A loop-borne phenylalanine was the most distinctive residue of the site, lying against five side chains of the starting binder. It belonged to the target, a Fusobacterium phosphatidylinositol-4-phosphate 5-kinase sequence that may represent a single domain. All structures and binding effects described here were predicted by computer, and none was measured.

Target sequence: MFEVKVINLKEILFQNNKEFSGVYIEYFEDGLVKYECSYKNGIKNGIEWIYYPNEIVKEVRKYIKGELKSFEEYSQDFALIRSIEFKNDVKDKEIIWDKESDLETIHLYRKGKKIEEIKF

Starting binder, a 71-residue minibinder: RESVLDRFRRLSVERARQRGATSPEAEDAAADDFLAGFERLAREHPDAVDGSELARLLPELRRRVLDLLRQ

Predicted starting complex, target first:
Amino acid sequence: MFEVKVINLKEILFQNNKEFSGVYIEYFEDGLVKYECSYKNGIKNGIEWIYYPNEIVKEVRKYIKGELKSFEEYSQDFALIRSIEFKNDVKDKEIIWDKESDLETIHLYRKGKKIEEIKF
Amino acid sequence: RESVLDRFRRLSVERARQRGATSPEAEDAAADDFLAGFERLAREHPDAVDGSELARLLPELRRRVLDLLRQ
Repeated sequence: MFEVKVINLKEILFQNNKEFSGVYIEYFEDGLVKYECSYKNGIKNGIEWIYYPNEIVKEVRKYIKGELKSFEEYSQDFALIRSIEFKNDVKDKEIIWDKESDLETIHLYRKGKKIEEIKF
Repeated sequence: RESVLDRFRRLSVERARQRGATSPEAEDAAADDFLAGFERLAREHPDAVDGSELARLLPELRRRVLDLLRQ
């Protein structure tokens, strides 16, 4: 039995009243994977996968000891539309792709504040 | 810039590693899942994947996934 408890303002995943370590998977009603995330002692550690109902990945987040390190967002036809790298829990670099115009925009950050925008 | 093929392969390998694909049987299954998924992507979304010569390249693509999983 899996249960999320909030302890000191943090969500901790438990299995049978014990902090969970391993891969947690949730499914759509038809049995396709909806959500997958790796945990260590109840804290996200590894890759978090979120899927559209058609088996195509929608979002991918990477965590190290609960700290978000990267994020990718996909369209329903497997086009990467946004990518973010984080440092110390704040944005460091963000790339946005516009599928219709094929334009790429890069936002660069320093200590969480945008300092540059580059369009290709 | 990472190609659609390279990206799909990278994500497939990362997912298989996270799920603990450590036995030869699990590695073979992960490589088969990659091929099936990529063939489906190419068939259903031809704008996303250049399908030319795909059938010719599939054995090499499968072998590459196995090599990455075994590192």

The binder's first helix ran from this residue, target Phe78, across strands bearing aromatic and charged side chains. Each candidate was made from the baseline, the best design so far, and compared with it. All edits were in the binder.

The first candidate carried p.Arg1Tyr, replacing a loop arginine that formed a salt bridge with target Glu104. The edit was predicted to be strongly deleterious. Tyrosine made no persistent target contact, suggesting that the charge pair had helped secure this end of the binder.

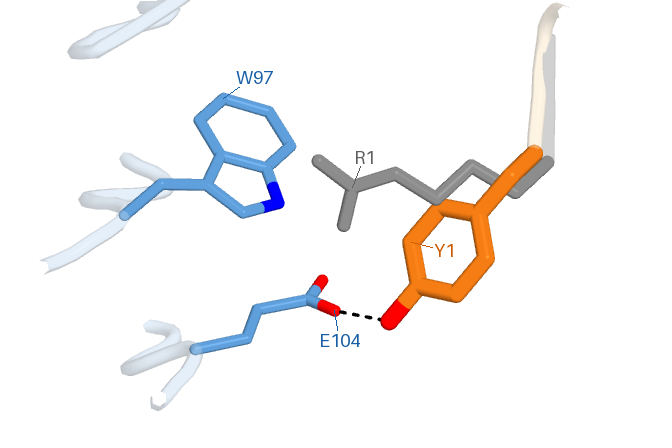
The p.Arg1Tyr edit near target Trp97 and Glu104, with the old side chain gray, the new one orange and target residues blue. The close-ups each come from a single predicted structure, whose polar contacts are dashed; the text goes by what most predictions agree on, which may be fewer bonds.

Next, p.Phe8Tyr added a hydroxyl to a first-helix ring resting against target Phe78. The modelled interface improved, and this candidate became the baseline. Tyrosine kept the same aromatic partner and gained no other, so the contacts did not explain the benefit.

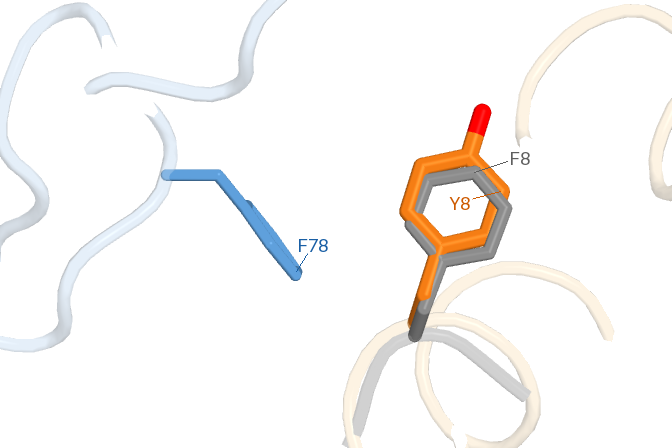
The p.Phe8Tyr edit beside target Phe78.

In the third helix, p.Leu57Arg replaced a leucine with no lasting target contact. The edit was expected to help and was carried forward. Arginine did not engage the target either, so any benefit was presumably indirect, perhaps through the binder's own fold or charge.

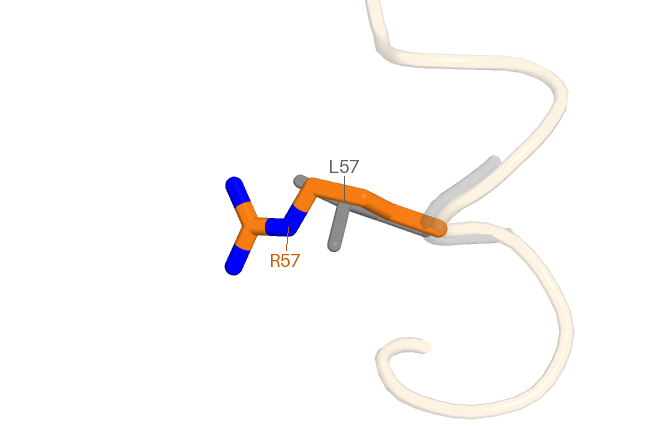
The p.Leu57Arg edit, with no target residue close enough to draw.

The fourth candidate combined p.Tyr8Arg and p.Leu11Tyr in the first helix. Both original residues touched target Phe78, and Leu11 also met target Trp49. The pair was predicted to be highly deleterious. No reliable binding arrangement emerged, and the effect of a charge at position 8 could not be separated from that of a ring at 11.

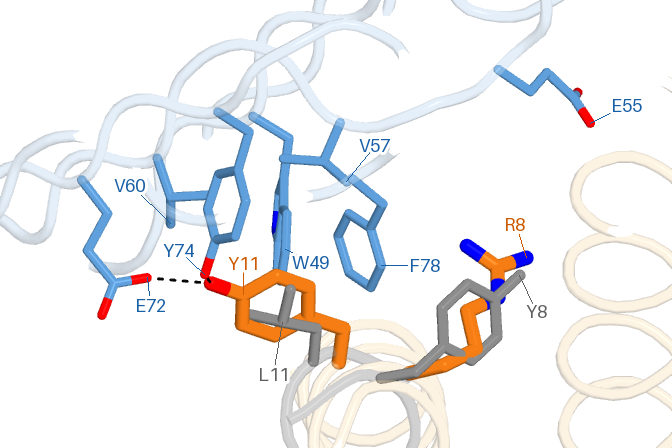
The p.Tyr8Arg and p.Leu11Tyr edits with target Trp49, Tyr74, Phe78 and neighbors.

Two phenylalanines then entered the first helix through p.Val4Phe and p.Gln18Phe. Val4 had leaned on target Phe78, while Gln18 had packed against target Ser38 and Ile47 and hydrogen-bonded to Glu36 and the Ile47 backbone. The modelled interface deteriorated sharply. Both rings kept the packing partners, and binder Leu11 reached target Tyr74, but position 18 lost both hydrogen bonds. That was a plausible cause, although the edit at position 4 may have contributed.

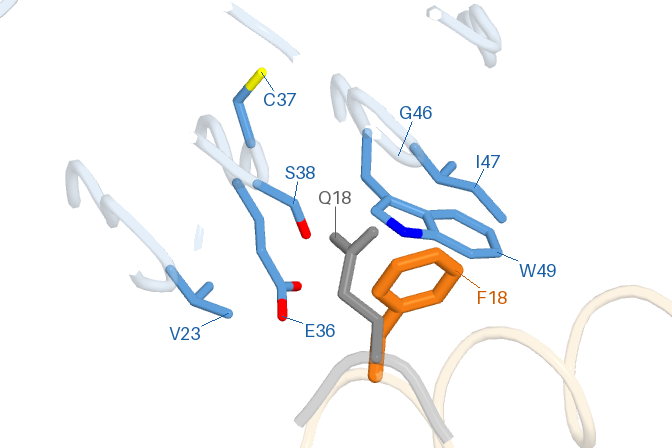
The p.Gln18Phe edit among target Glu36, Ser38, Ile47 and Trp49.

The single edit p.Gln18His replaced the same doubly hydrogen-bonded glutamine with a polar ring. It was expected to hurt considerably, and the binder could no longer be placed with confidence. Polarity alone seemed insufficient: histidine probably could not match the reach and geometry of an amide that both donates and accepts hydrogen bonds.

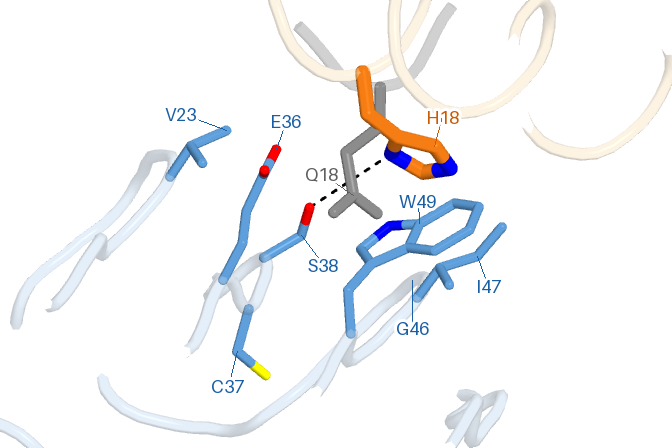
The p.Gln18His edit near target Glu36, Ser38 and Ile47.

The seventh candidate paired p.Leu11Met, against target Trp49 and Phe78, with p.Leu41Phe, at a second-helix contact with Phe78. The combination was predicted to be neutral and was not retained. Met11 added target Val57 and Tyr74 to its partners, and Phe41 added target Ile56. However, binder Arg7 lost target Leu80, and binder Arg10 lost its salt bridge to target Glu72, possibly offsetting the extra packing.

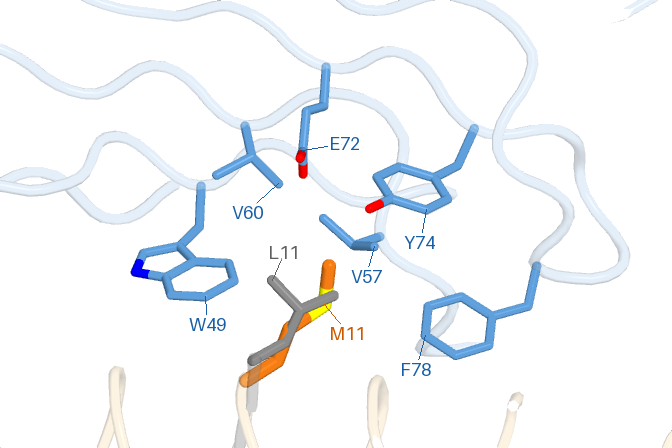
The p.Leu11Met edit with target Trp49, Val57, Tyr74 and Phe78.

Tested alone, p.Leu11Tyr again replaced the leucine contacting target Trp49 and Phe78. The modelled interface deteriorated markedly. Yet tyrosine kept both partners, added target Val60 and Tyr74, and hydrogen-bonded to Glu72 and Tyr74, while binder Arg7 and His45 gained hydrogen bonds to the target backbone. The Leu80 contact and Glu72 salt bridge disappeared, but they had also done so in the neutral methionine candidate. A rigid, polar ring may simply have suited this hydrophobic patch poorly.

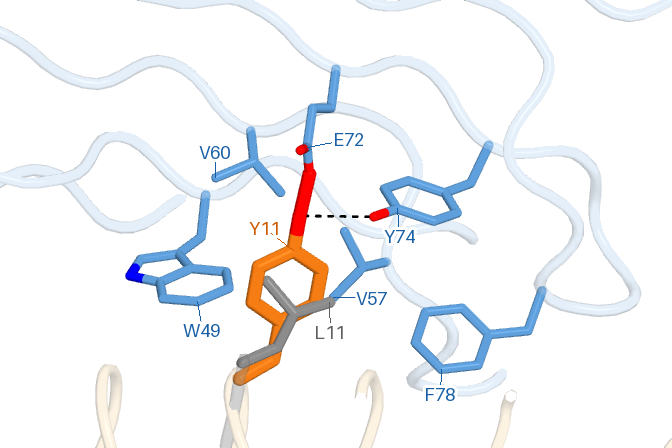
The p.Leu11Tyr edit with target Trp49, Val60, Glu72, Tyr74 and Phe78.

A smaller ring followed at the same Trp49 and Phe78 contact, with p.Leu11His accompanied by p.Val13Ala at a first-helix position that did not engage the target. Together they were expected to hurt substantially. Histidine kept the packing and hydrogen-bonded to target Tyr74, but binder Arg15 lost its hydrogen bond to target Tyr51, among other shifts. This fitted a preference for flexible nonpolar chains at position 11, though the alanine's share was unknown.

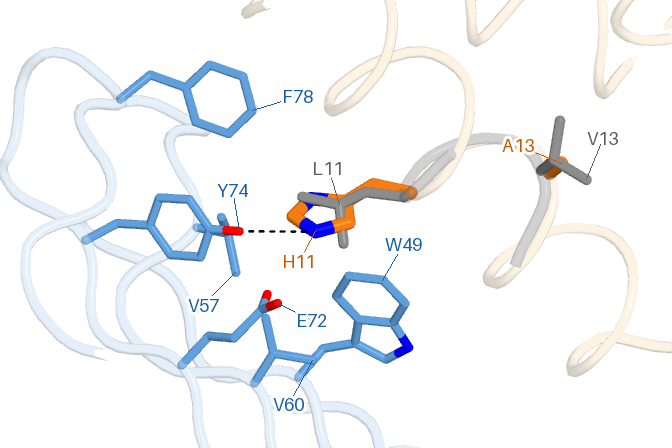
The p.Leu11His and p.Val13Ala edits with target Trp49, Tyr74 and Phe78.

The tenth candidate, p.Leu66Arg, changed another third-helix leucine without stable target contacts. It was predicted to be deleterious. Arginine also stayed clear of the target, so the contacts offered no explanation; the leucine may have supported the binder's own packing.

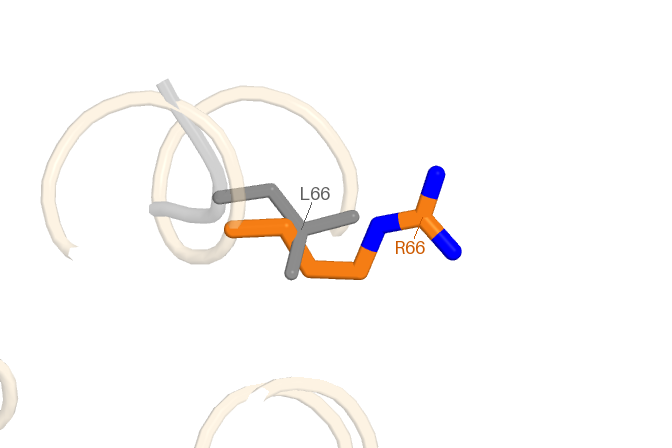
The p.Leu66Arg edit, with no target residue within drawing range.

Back in the first helix, p.Arg15Asp reversed the charge of a residue that lay against target Trp49 and hydrogen-bonded to Tyr51. The predicted effect was severely deleterious, and no dependable docked arrangement remained. Aspartate was probably too short to cover the tryptophan and may have been repelled by nearby target Glu36.

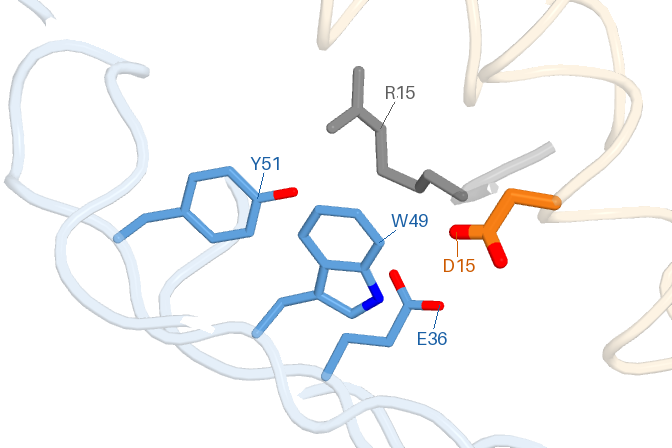
The p.Arg15Asp variant laid onto the earlier design's pose, with target Glu36, Trp49 and Tyr51.

The edits p.Glu27Met in the second helix and p.Leu58Gln in the third replaced two residues that made no regular target contact. The pair was predicted to be beneficial and joined the baseline. Neither new residue engaged the target, but binder Leu41 now reached target Ile56, and binder Ala48 met target Asp77. A small adjustment of the fold may have been responsible, though neither edit could be credited individually.

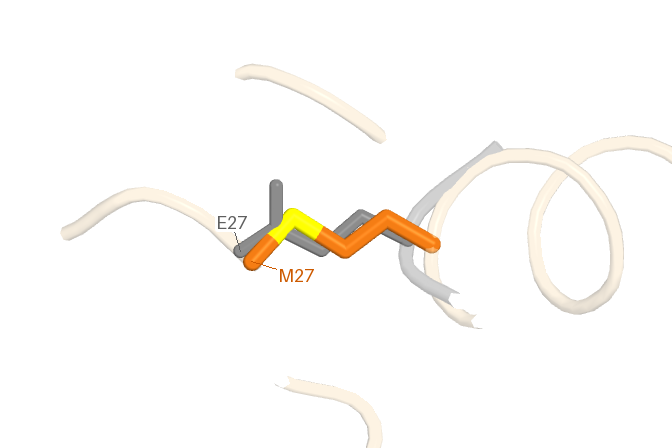
The p.Glu27Met edit, with no target residue near enough to show.

With p.Arg40Ala, a second-helix arginine that paired with target Glu55 was truncated. The modelled interface was essentially unchanged, and the baseline stood. Alanine made no target contact, suggesting that this salt bridge contributed little, as is common for solvent-exposed charge pairs.

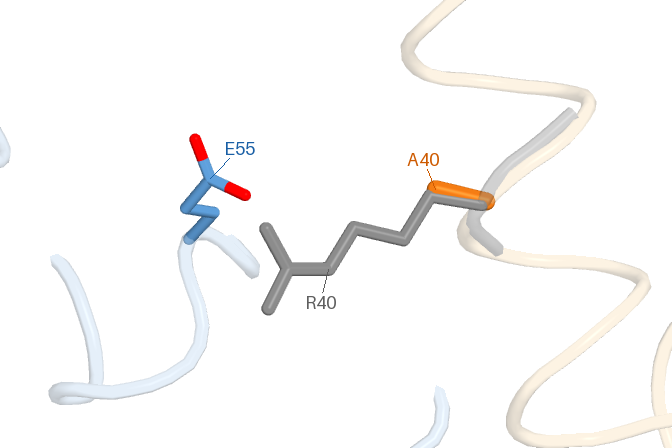
The p.Arg40Ala edit beside target Glu55.

The fourteenth candidate, p.Arg7Phe, replaced a first-helix arginine lying along target Tyr74, Phe78 and Leu80. It was expected to hurt greatly. Phenylalanine kept the two aromatic partners and traded Leu80 for target Val57. Although some packing was gained elsewhere, binder Tyr8 lost target Phe78 and binder Arg1 lost its salt bridge, suggesting that the ring had shifted the start of the helix.

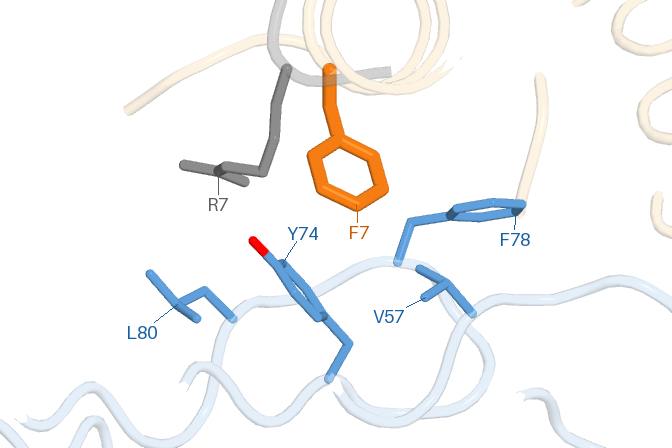
The p.Arg7Phe edit with target Val57, Tyr74, Phe78 and Leu80.

Further along that helix, p.Glu14Arg reversed the charge of a glutamate that touched target Ile47 and Trp49 and paired with Lys62. The modelled interface deteriorated. Arginine preserved the packing but not the salt bridge, and binder Arg1 also lost its pairing with target Glu104. A positive charge facing the lysine was the likely liability.

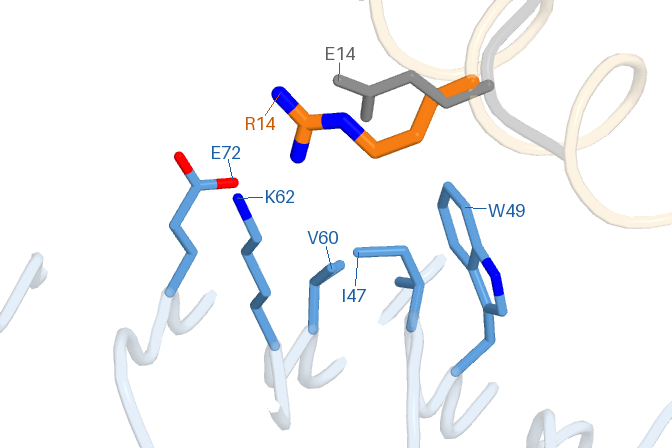
The p.Glu14Arg edit near target Ile47, Trp49 and Lys62.

The edit p.Tyr8Trp enlarged the ring resting on target Phe78. It was predicted to be neutral, so tyrosine stayed. Tryptophan met the same single partner, suggesting that there was room for a larger aromatic but little to gain from it.

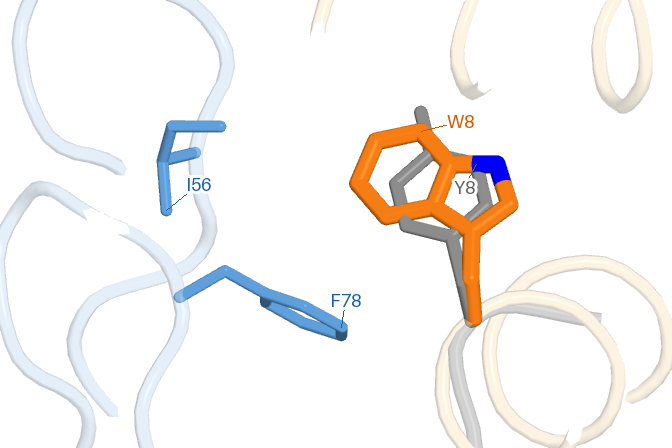
The p.Tyr8Trp edit with target Ile56 and Phe78.

The next candidate combined p.Gln18Glu, at the hydrogen bonds to target Glu36 and the Ile47 backbone, with p.Leu54Arg, at a third-helix position without steady target contact. The pair was expected to hurt. Glutamate kept the backbone bond and gained one to target Ser38 but lost Glu36, and several contacts elsewhere lapsed, including the Glu72 salt bridge. Repulsion between the two carboxylates was plausible, although the new arginine, still away from the target, could have contributed.

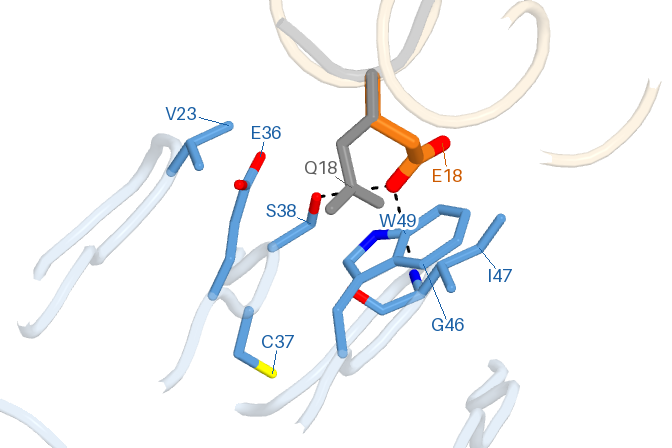
The p.Gln18Glu edit near target Glu36, Ser38 and Ile47.

The edit p.Arg15Lys conserved the charge of the residue touching target Trp49 and Tyr51. Its predicted effect was neutral, and it was not adopted. Lysine still lay against the tryptophan but lost the hydrogen bond to Tyr51. Given the aspartate result, length and positive charge appeared to matter more than that bond.

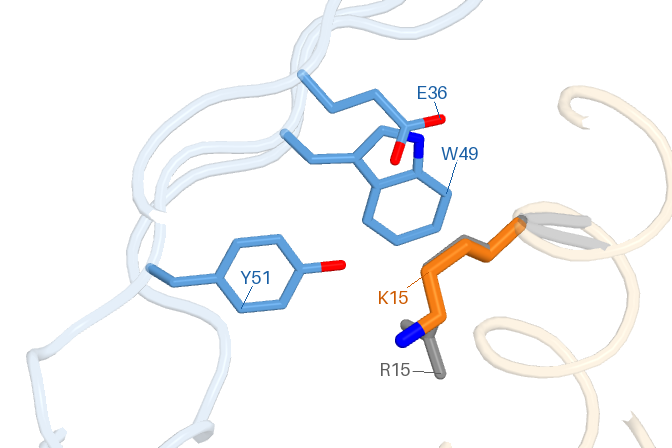
The p.Arg15Lys edit with target Glu36, Trp49 and Tyr51.

The best design overall carried p.Phe8Tyr, p.Glu27Met, p.Leu57Arg and p.Leu58Gln. Its interface was modelled with confidence and was predicted to be much improved over the starting one.

Final sequence: RESVLDRYRRLSVERARQRGATSPEAMDAAADDFLAGFERLAREHPDAVDGSELARRQPELRRRVLDLLRQ

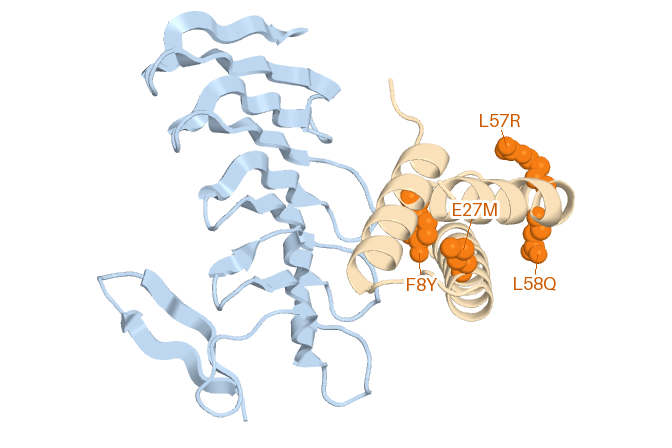
The final complex, with the target pale blue, the binder pale orange and side chains differing from the start as orange spheres.

The predictions favored an interface carried by the binder's first helix across target Phe78 and Trp49. At its center, they preferred tyrosine or tryptophan at binder position 8, leucine or possibly methionine at 11, and arginine or lysine at 15. Around it, they favored arginine at 1 for target Glu104, arginine at 7 along target Tyr74 and Leu80, glutamate at 14 opposite target Lys62, and glutamine at 18 for target Glu36 and the Ile47 backbone. The salt bridge from position 40 appeared dispensable, while edits away from the interface could help or hurt. The predictions disfavored rings at positions 1, 7, 11 and 18, even where contacts were added, along with charge reversal at 14 or 15 and arginine at 66.